The target is an ester cyclase from Sorangium.

Target sequence: MSTHDLKSLYREYVEAVWHRRNVAAADDYFTDDVVDHAAPPQQGPGLAGLKATFAMFLEAFPDFHITIEDLIAEGDKLVARVSFTGTHRGAYHGIPATNRAIASGGTHIVRYVGKKVAEHWAHSDDLRTRQQLGLLPAPGQ

Starting nanobody (the binder), numbered sequentially along the chain: QVQLQESGGGLVQAGGSLRLSCAASGSVLGNGIATWYRQAPGKQREWVATMTSRGRTFYASSVEGRFTLSRDNAKNTVYLQMNSLKPEDTAVYYCNLYGGFDDYWGQGTQVTVSS

Computed backbone of the complex, before any changes:
């Protein structure tokens, strides 16, 4: 599968799951036994656990939007540098809604088997997100 | 602080059913995610099922179709209905009602499924 094909698949996934807010669409983009190295402690294994986490994010941020800033593909791996926005309207990792806006970013690495993601890593600016939600002081504060 | 109490465990023959309850003190259910875990002797804690704040449910593949989560907000309680139980389901079952911080889970309730 070409690097162009992997980039197209990733863009389709972001649109189908996140922008159309359809957790069930993840069935088309992830293997059932996907390994998520970025899973929060409460996330169960495989696609079922991943979908629970996706649902939590979509409930917490009903206007959540991802902008793909860069896509880099080599072999069976794709790297996405993303930014995202949202308003905190529901429980997020046990934190009640703050009604504050977030604007942050991160990098995702996925490994494909055929047309489906089998493995996921991510590194996101969680410190910035927590500061924006009022859970931590901003730098220099 | 949150107080969680699991109940409803016991001994049951394979093929039988049990309903576990997780009762929380205070007003906690509207803010969190309800998650059940289980741990058999000598094994790591295993995720069983999650209910989101809006009541959507997700299950481990090993229990899907046999276990059902439900919630009664008036009683501040989450239930795990376990049907078609197998010896492999034998474990201590733990609940978490605050979105899954490791420090906030109950004492557990033993489920033992005999062949």
């Amino acid at each position: 599968m070409s690097t162009h094909d992997l980039k197209s698949l990733y863009r389709e996934y972001v649109e189908a799951v996140w922008h159309r807010r359809n957790v069930a669409a993840a069935d088309d983009y992830f293997t059932d036994d996907v390994v998520d190295h970025a899973a929060p402690p409460q996330q169960g294994p495989g696609l079922a656990g991943l979908k629970a986490t996706f649902a939590m994010f979509l409930e917490a941020f009903p206007d959540f939007h991802i902008t793909i800033e860069d896509l880099i593909a080599e072999g069976d791996k794709l790297v996405a540098r993303v930014s995202f926005t949202g308003t905190h309207r529901g429980a997020y990792h046990g934190i009640p809604a703050t009604n504050r806006a977030i604007a942050s970013g991160g990098t995702h690495i996925v490994r494909y088997v055929g047309k489906k993601v089998a493995e996921h890593w991510a590194h996101s600016d969680d410190l910035r997100t927590r500061q924006q939600l009022g859970l931590l002081p901003a730098p220099g504060q | 602080q949150v107080q969680l109490q699991e109940s409803g465990g016991g001994l049951v023959q394979a093929g039988g059913s049990l309903r576990l309850s997780c009762a929380a003190s205070g007003s906690v259910l509207g803010n969190g995610i309800a998650t059940w875990y289980r741990q058999a002797p000598g094994k790591q804690r295993e995720w069983v099922a999650t209910m989101t704040s809006r009541g959507r449910t997700f299950y481990a593949s090993s229990v899907e179709g046999r276990f059902t989560l439900s919630r009664d907000n008036a009683k501040n309680t989450v239930y795990l209905q376990m049907n078609s139980l197998k010896p492999e389901d034998t474990a201590v079952y733990y609940c978490n009602l605050y979105g899954g911080f490791d420090d906030y889970w109950g004492q557990g309730t033993q489920v033992t499924v005999s062949s």

Every structure and outcome here comes from computational prediction, with nothing measured in a lab.

## Trial 1

T52K/Y59M/G100H is likely to be very detrimental to binding, relative to the starting design. The binder's Thr52, in CDR2, hydrogen-bonds to and packs against target Glu59, while its Tyr59 and Gly100 contribute little contact. The variant has no reliable pose. Lysine could complement glutamate but may be too long here.

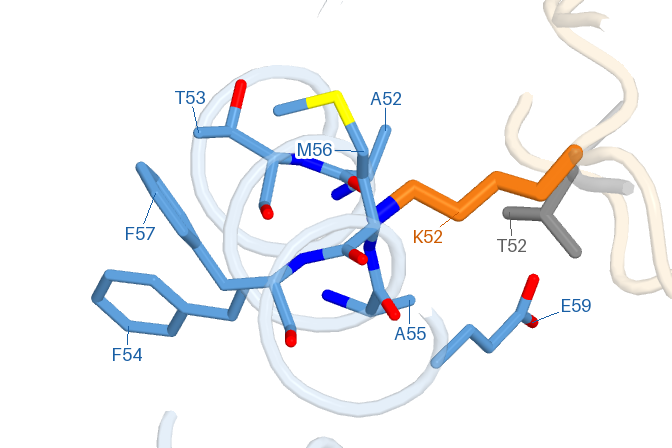
T52K overlaid on the earlier pose near target Ala55, Met56 and Glu59, with the old side chain gray, the new one orange and target residues blue. Only one of the repeated predictions is pictured each time, with dashes for its possible hydrogen bonds; the text goes by what most predictions agree on, which may be fewer bonds.

## Trial 2

Per the model, binding after N31I moves downward from the running best. In CDR1, Asn31 brushes target Ala91, Gly94 and Pro96, whereas isoleucine finds no lasting contact. The binder's Tyr98 gains packing against target Gly94, so the contacts do not clearly explain the decline.

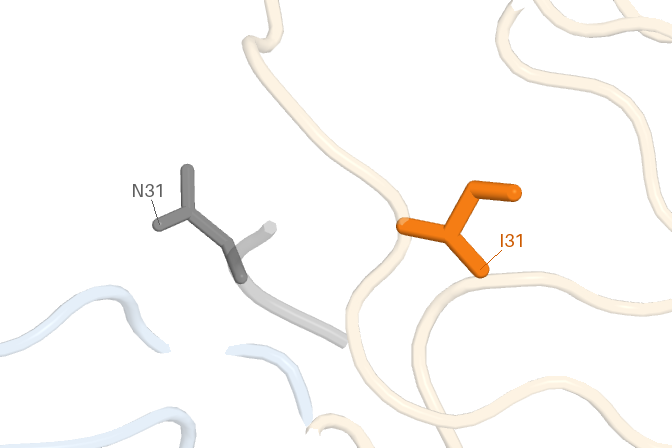
N31I, with the old binder overlaid on the new pose and no target residue near enough to draw.

## Trial 3

Checked in silico, G32I/T52M looks like a major downgrade. The binder's Gly32 only grazes target Ala91, and methionine cannot reproduce Thr52's hydroxyl bond to target Glu59. The complex cannot be placed with confidence, and either added bulk could be responsible.

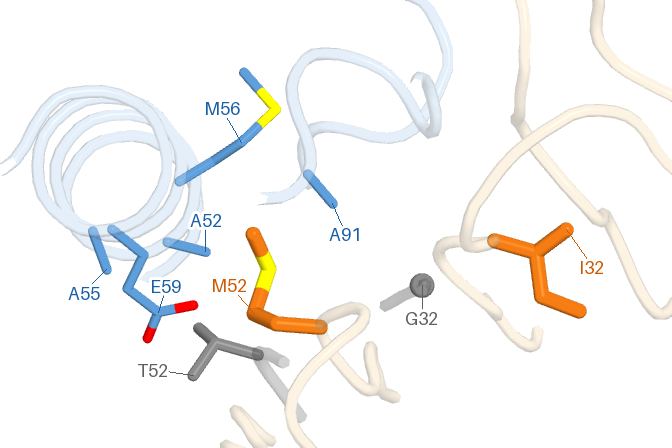
G32I/T52M with target Ala55, Met56, Glu59 and Ala91.

## Trial 4

According to the prediction, S53G/F58L binds far worse than the running best. In CDR2, Ser53 bonds to target Glu59 through its backbone, and Phe58 covers target Val23, Lys51, Ala52 and Ala55. No dependable pose remains. Glycine may loosen the loop, or leucine may be too small for this largely nonpolar patch.

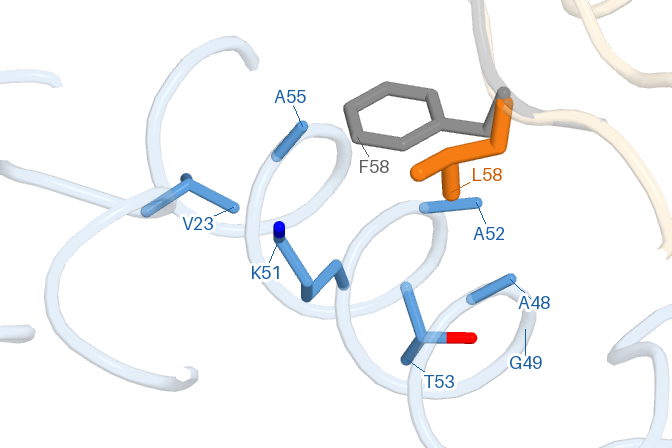
F58L overlaid on the earlier pose near target Val23, Lys51, Ala52 and Ala55.

## Trial 5

G32A/F101I: a worse binder, by prediction. Ala32 loses glycine's faint contact with target Ala91. In CDR3, Ile101 packs against target His93, where phenylalanine has no stable contact. These small shifts leave the loss unexplained.

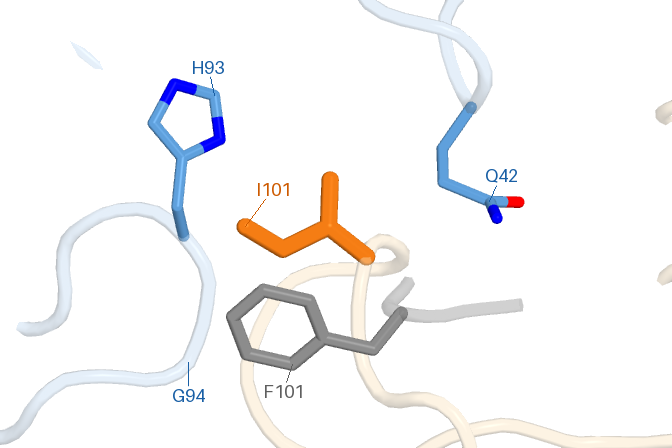
F101I with target Gln42, His93 and Gly94.

## Trial 6

With T52S/F101Y in place, the target is predicted to be engaged far worse than by the running best. No trustworthy pose emerges. Serine keeps the hydroxyl that Thr52 offers target Glu59 but lacks its methyl, so shape may matter here, though a hydroxyl added to the binder's unengaged Phe101 could also interfere.

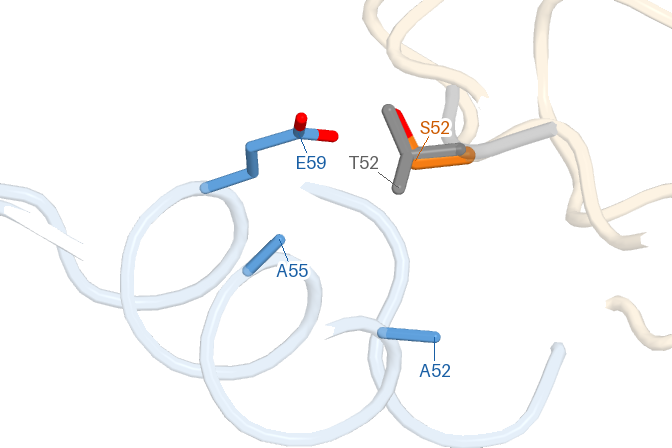
T52S overlaid on the earlier pose near target Ala52, Ala55 and Glu59.

## Trial 7

N31I/G32A/R54K is likely to be highly beneficial for binding, and it becomes the running best. Ile31 now packs against target Ala91 and Pro96, a nonpolar pair suited to it, while Ala32 has no lasting contact. Lys54 keeps arginine's backbone bond and packing with target Glu59. The binder's Phe101 reaches target Ile95, and its framework Tyr37 loses a hydrogen bond to the backbone of target Gln42. Since N31I alone fares worse, the gain evidently depends on one or both of its companions.

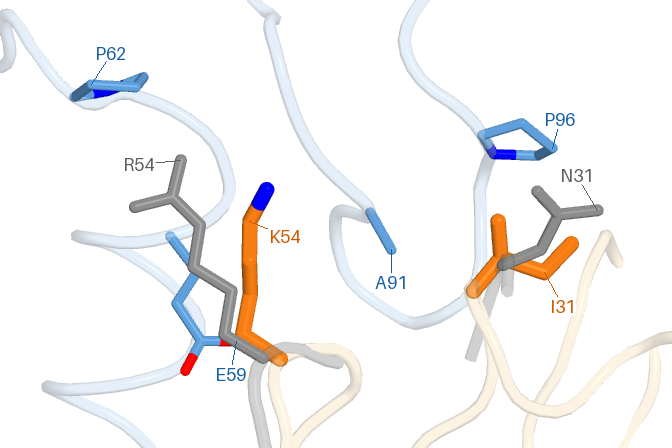
N31I/R54K with target Glu59, Ala91 and Pro96.

## Trial 8

Per the model, binding after S53A/D103F moves upward, and both substitutions are carried forward. Ala53 gives up serine's hydrogen bond to target Glu59. In CDR3, Asp103 only skims target Gln42, whereas Phe103 packs against both Pro41 and Gln42. Aromatic rings sit well against proline, which plausibly outweighs the lost bond, though neither substitution is tested alone.

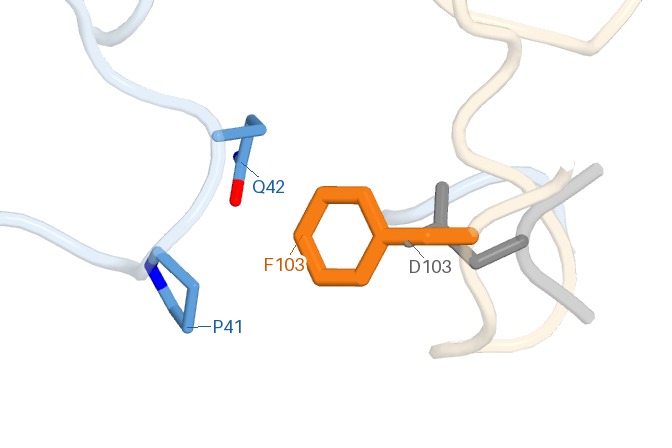
D103F with target Pro41 and Gln42.

## Trial 9

Checked in silico, Y59R/F103N looks like a downgrade from the running best. The binder's Arg59, like its tyrosine, only brushes target Ala48. Asn103 reduces the packing on target Pro41 and Gln42 to a light touch, although binder Tyr37 regains its bond to Gln42. Small polar residues appear to cover this loop poorly.

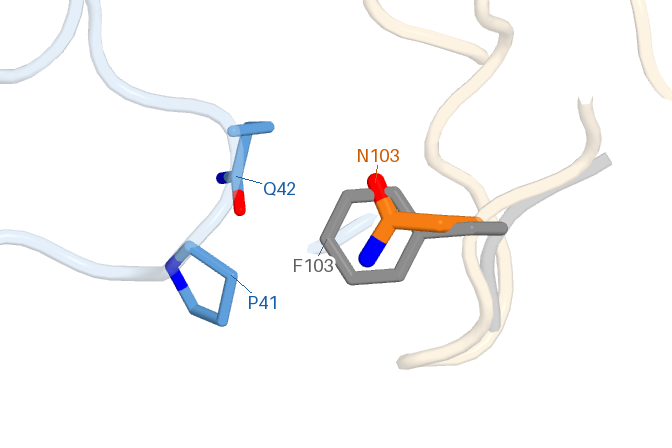
F103N with target Pro41 and Gln42.

## Trial 10

According to the prediction, K54L/G99A/F101I binds far worse than the running best. Leu54 preserves the contacts with target Glu59, and Ala99 stays marginal beside target Gly94. The main change is at binder position 101. Phenylalanine by now shares a backbone hydrogen bond with target His93 and packs against His93, Ile95, Arg130 and Leu135, while isoleucine merely grazes Arg130. Binder Tyr98 also loses its bond to His93, suggesting that the ring helps seat CDR3.

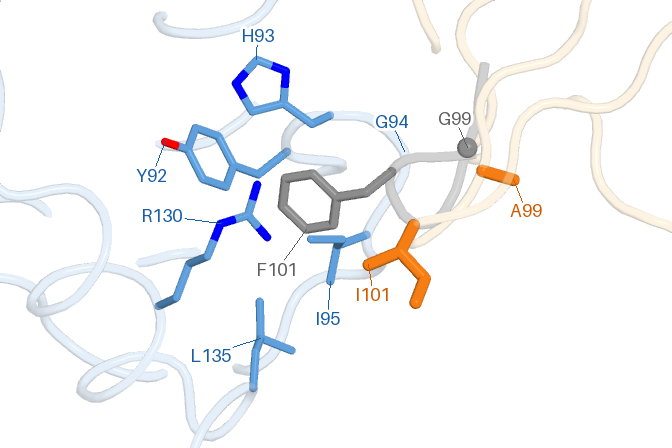
G99A/F101I with target His93, Gly94, Ile95, Arg130 and Leu135.

## Trial 11

K54S/F101Y: a much worse binder, by prediction. Ser54 still bonds to and packs against target Glu59, but the bond no longer comes from its backbone. Tyr101 keeps phenylalanine's contacts except target Leu135. The binder's Trp47 and Thr52 lose packing on target Gly49 and Glu59 respectively, which may mean that the CDR2 side has shifted.

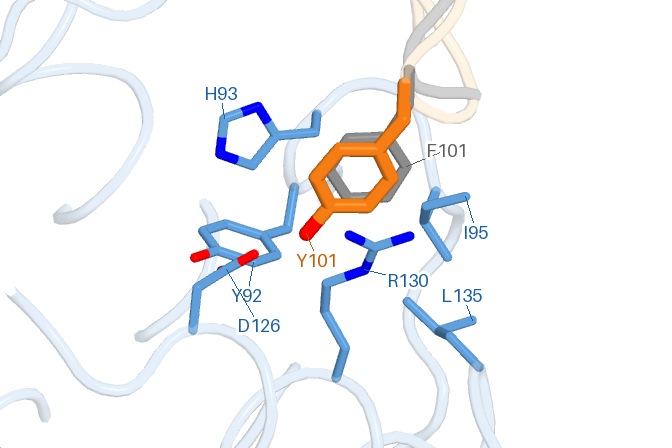
F101Y with target His93, Ile95, Arg130 and Leu135.

## Trial 12

With G99V in place, the target is predicted to be engaged better than by the running best, and the substitution is kept. Valine touches target His93 and Gly94 as lightly as glycine does, but the binder's neighbouring Gly100 gains a backbone-to-backbone hydrogen bond with Gly94. The benefit seems indirect: a branched residue may steady CDR3 in a shape that pairs with the target loop.

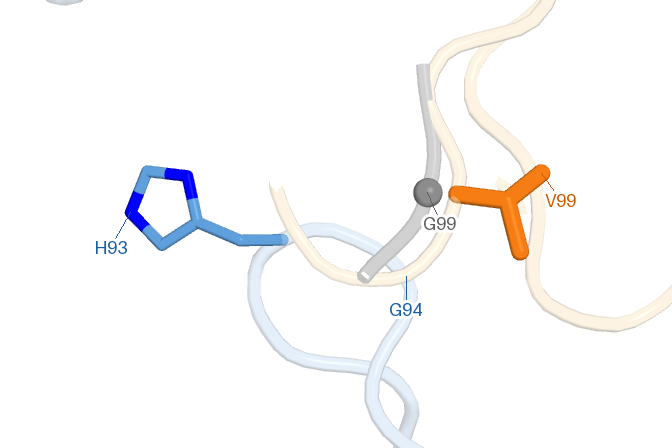
G99V with target His93 and Gly94.

## Trial 13

K54L is likely to be neutral for binding, and the running best stands. Leucine retains lysine's backbone bond and packing with target Glu59. A positive charge therefore seems dispensable here, which points toward the CDR3 substitutions as the cause of the loss in trial 10.

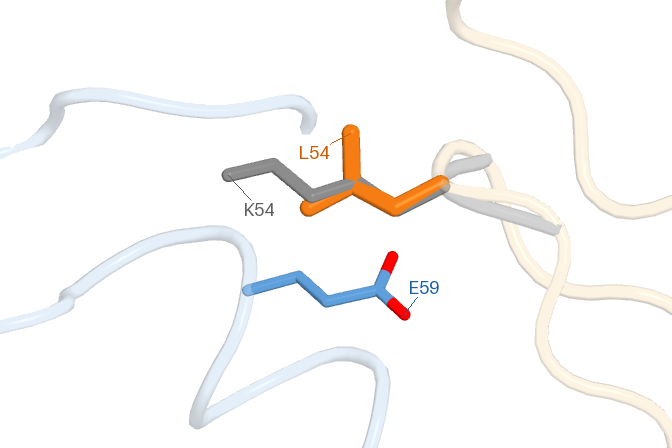
K54L with target Glu59.

## Trial 14

Per the model, binding after T52V/F101Y moves neither up nor down, so neither substitution is kept. Val52 loses the hydrogen bond to target Glu59 but packs against Ala52, Ala55 and Glu59, while binder Thr50 slips off target Ala52. Valine shares threonine's branched shape, which may matter more than the hydroxyl. Tyr101 reproduces phenylalanine's contacts, casting suspicion on the serines in trials 6 and 11, although those start from different designs.

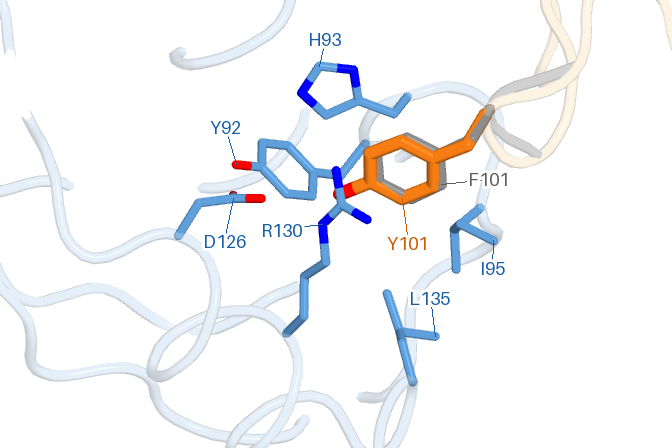
F101Y with target Tyr92, His93, Ile95 and Arg130.

## Trial 15

Checked in silico, F58L/G100D looks like a steep downgrade. Leu58 holds target Lys51 and Ala52 but misses Val23 and Ala55, and the binder's Thr50 and Thr52 also lose packing. Asp100 gains contact with target Ile95, a poor partner for a charge, and keeps the backbone bond to His93 while losing the one to Gly94. Both changes could contribute.

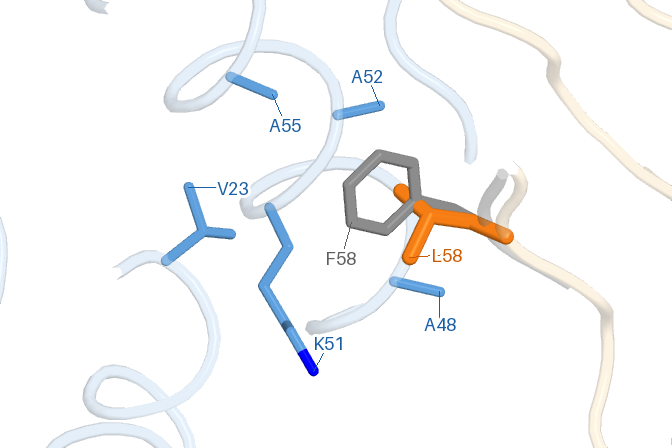
F58L with target Val23, Lys51, Ala52 and Ala55.

## Trial 16

According to the prediction, I31A/I33R/F101L binds far worse than the running best. Ala31 retains only target Pro96, losing Ala91 and Gly94. Arg33 abandons isoleucine's nonpolar packing on target Met56. Leu101 keeps only target Ile95, and the hydrogen bonds to target His93 from binder positions 98, 100 and 101 all disappear. Blame cannot be divided, but leucine, like isoleucine in trial 10, fails to reproduce the ring's contacts.

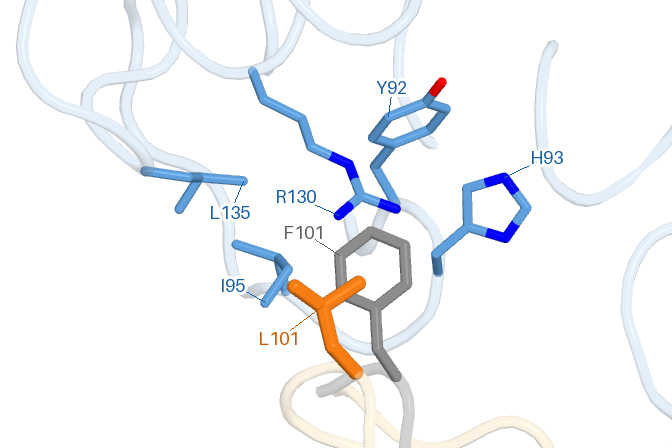
F101L with target His93, Ile95 and Arg130.

## Trial 17

K54L/Y98L: no predicted change in binding, and the running best stays. Leu54 again keeps its contacts with target Glu59. Leu98 packs against target Gln42 and His93 as tyrosine does, but without the hydrogen bond to His93, suggesting that this bond is expendable. Binder Phe101 gains target Tyr92, while Ile31 loses target Gly94.

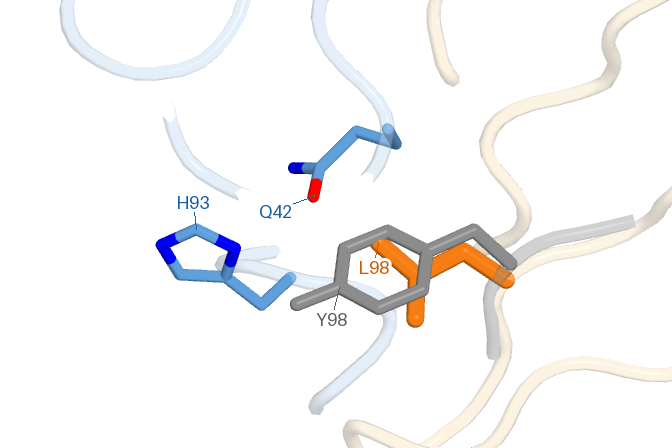
Y98L with target Gln42 and His93.

## Trial 18

With T52G/K54T in place, the target is predicted to be engaged far worse than by the running best. Gly52 has no lasting contact, and Thr54, like serine earlier, bonds to target Glu59 without the backbone interaction. Binder Thr50 loses target Ala52 and Phe58 loses target Val23. Removing the side chain at 52 plausibly unsettles CDR2, though Thr54 may share responsibility.

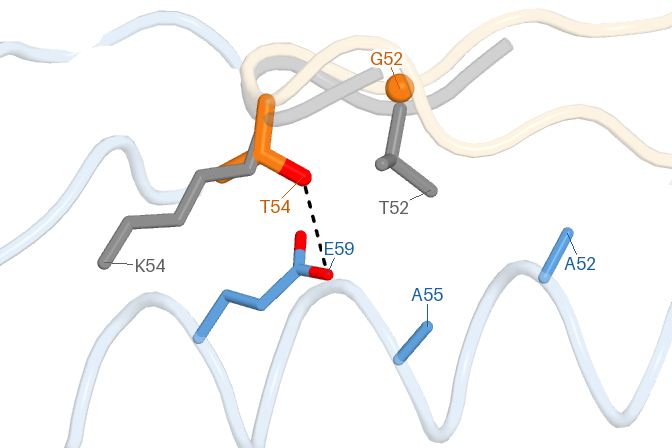
T52G/K54T with target Ala52, Ala55 and Glu59.

## What the predictions favor

The best design is the trial 12 variant, N31I/G32A/S53A/R54K/G99V/D103F. It has a confidently modelled interface and is predicted to bind far better than the start.

Final sequence: QVQLQESGGGLVQAGGSLRLSCAASGSVLGIAIATWYRQAPGKQREWVATMTAKGRTFYASSVEGRFTLSRDNAKNTVYLQMNSLKPEDTAVYYCNLYVGFDFYWGQGTQVTVSS

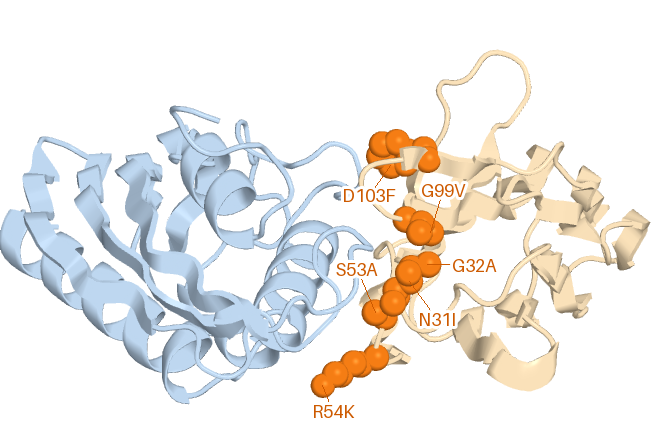
The final complex, with the target pale blue, the binder pale orange and side chains that differ from the start as orange spheres.

Along the target's helical face, the predictions favor nonpolar coverage: binder Ile33 on Met56, Thr50 on Ala52, and Phe58 across Val23, Lys51, Ala52 and Ala55, with framework Trp47 spanning Gly44, Pro45, Ala48 and Gly49. Beside target Glu59, binder position 52 suits a small branched residue, threonine or valine. Position 54 accepts lysine or leucine, both of which preserve the backbone bond.

At the target loop from Ala91 to Pro96, the predictions favor an aromatic residue at binder position 101 and backbone pairing through Gly100, helped by Val99. Ile31 suits this loop in the company of Ala32 and Lys54. Position 98 needs packing that tyrosine or leucine can supply, and Phe103 covers target Pro41 and Gln42.

The predictions argue against long or very small residues at binder position 52, serine or threonine at 54, aliphatic replacements for the rings at 58 and 101, charges at 33 and 100, and small polar residues at 103. These warnings come from combined substitutions, so each is an inference.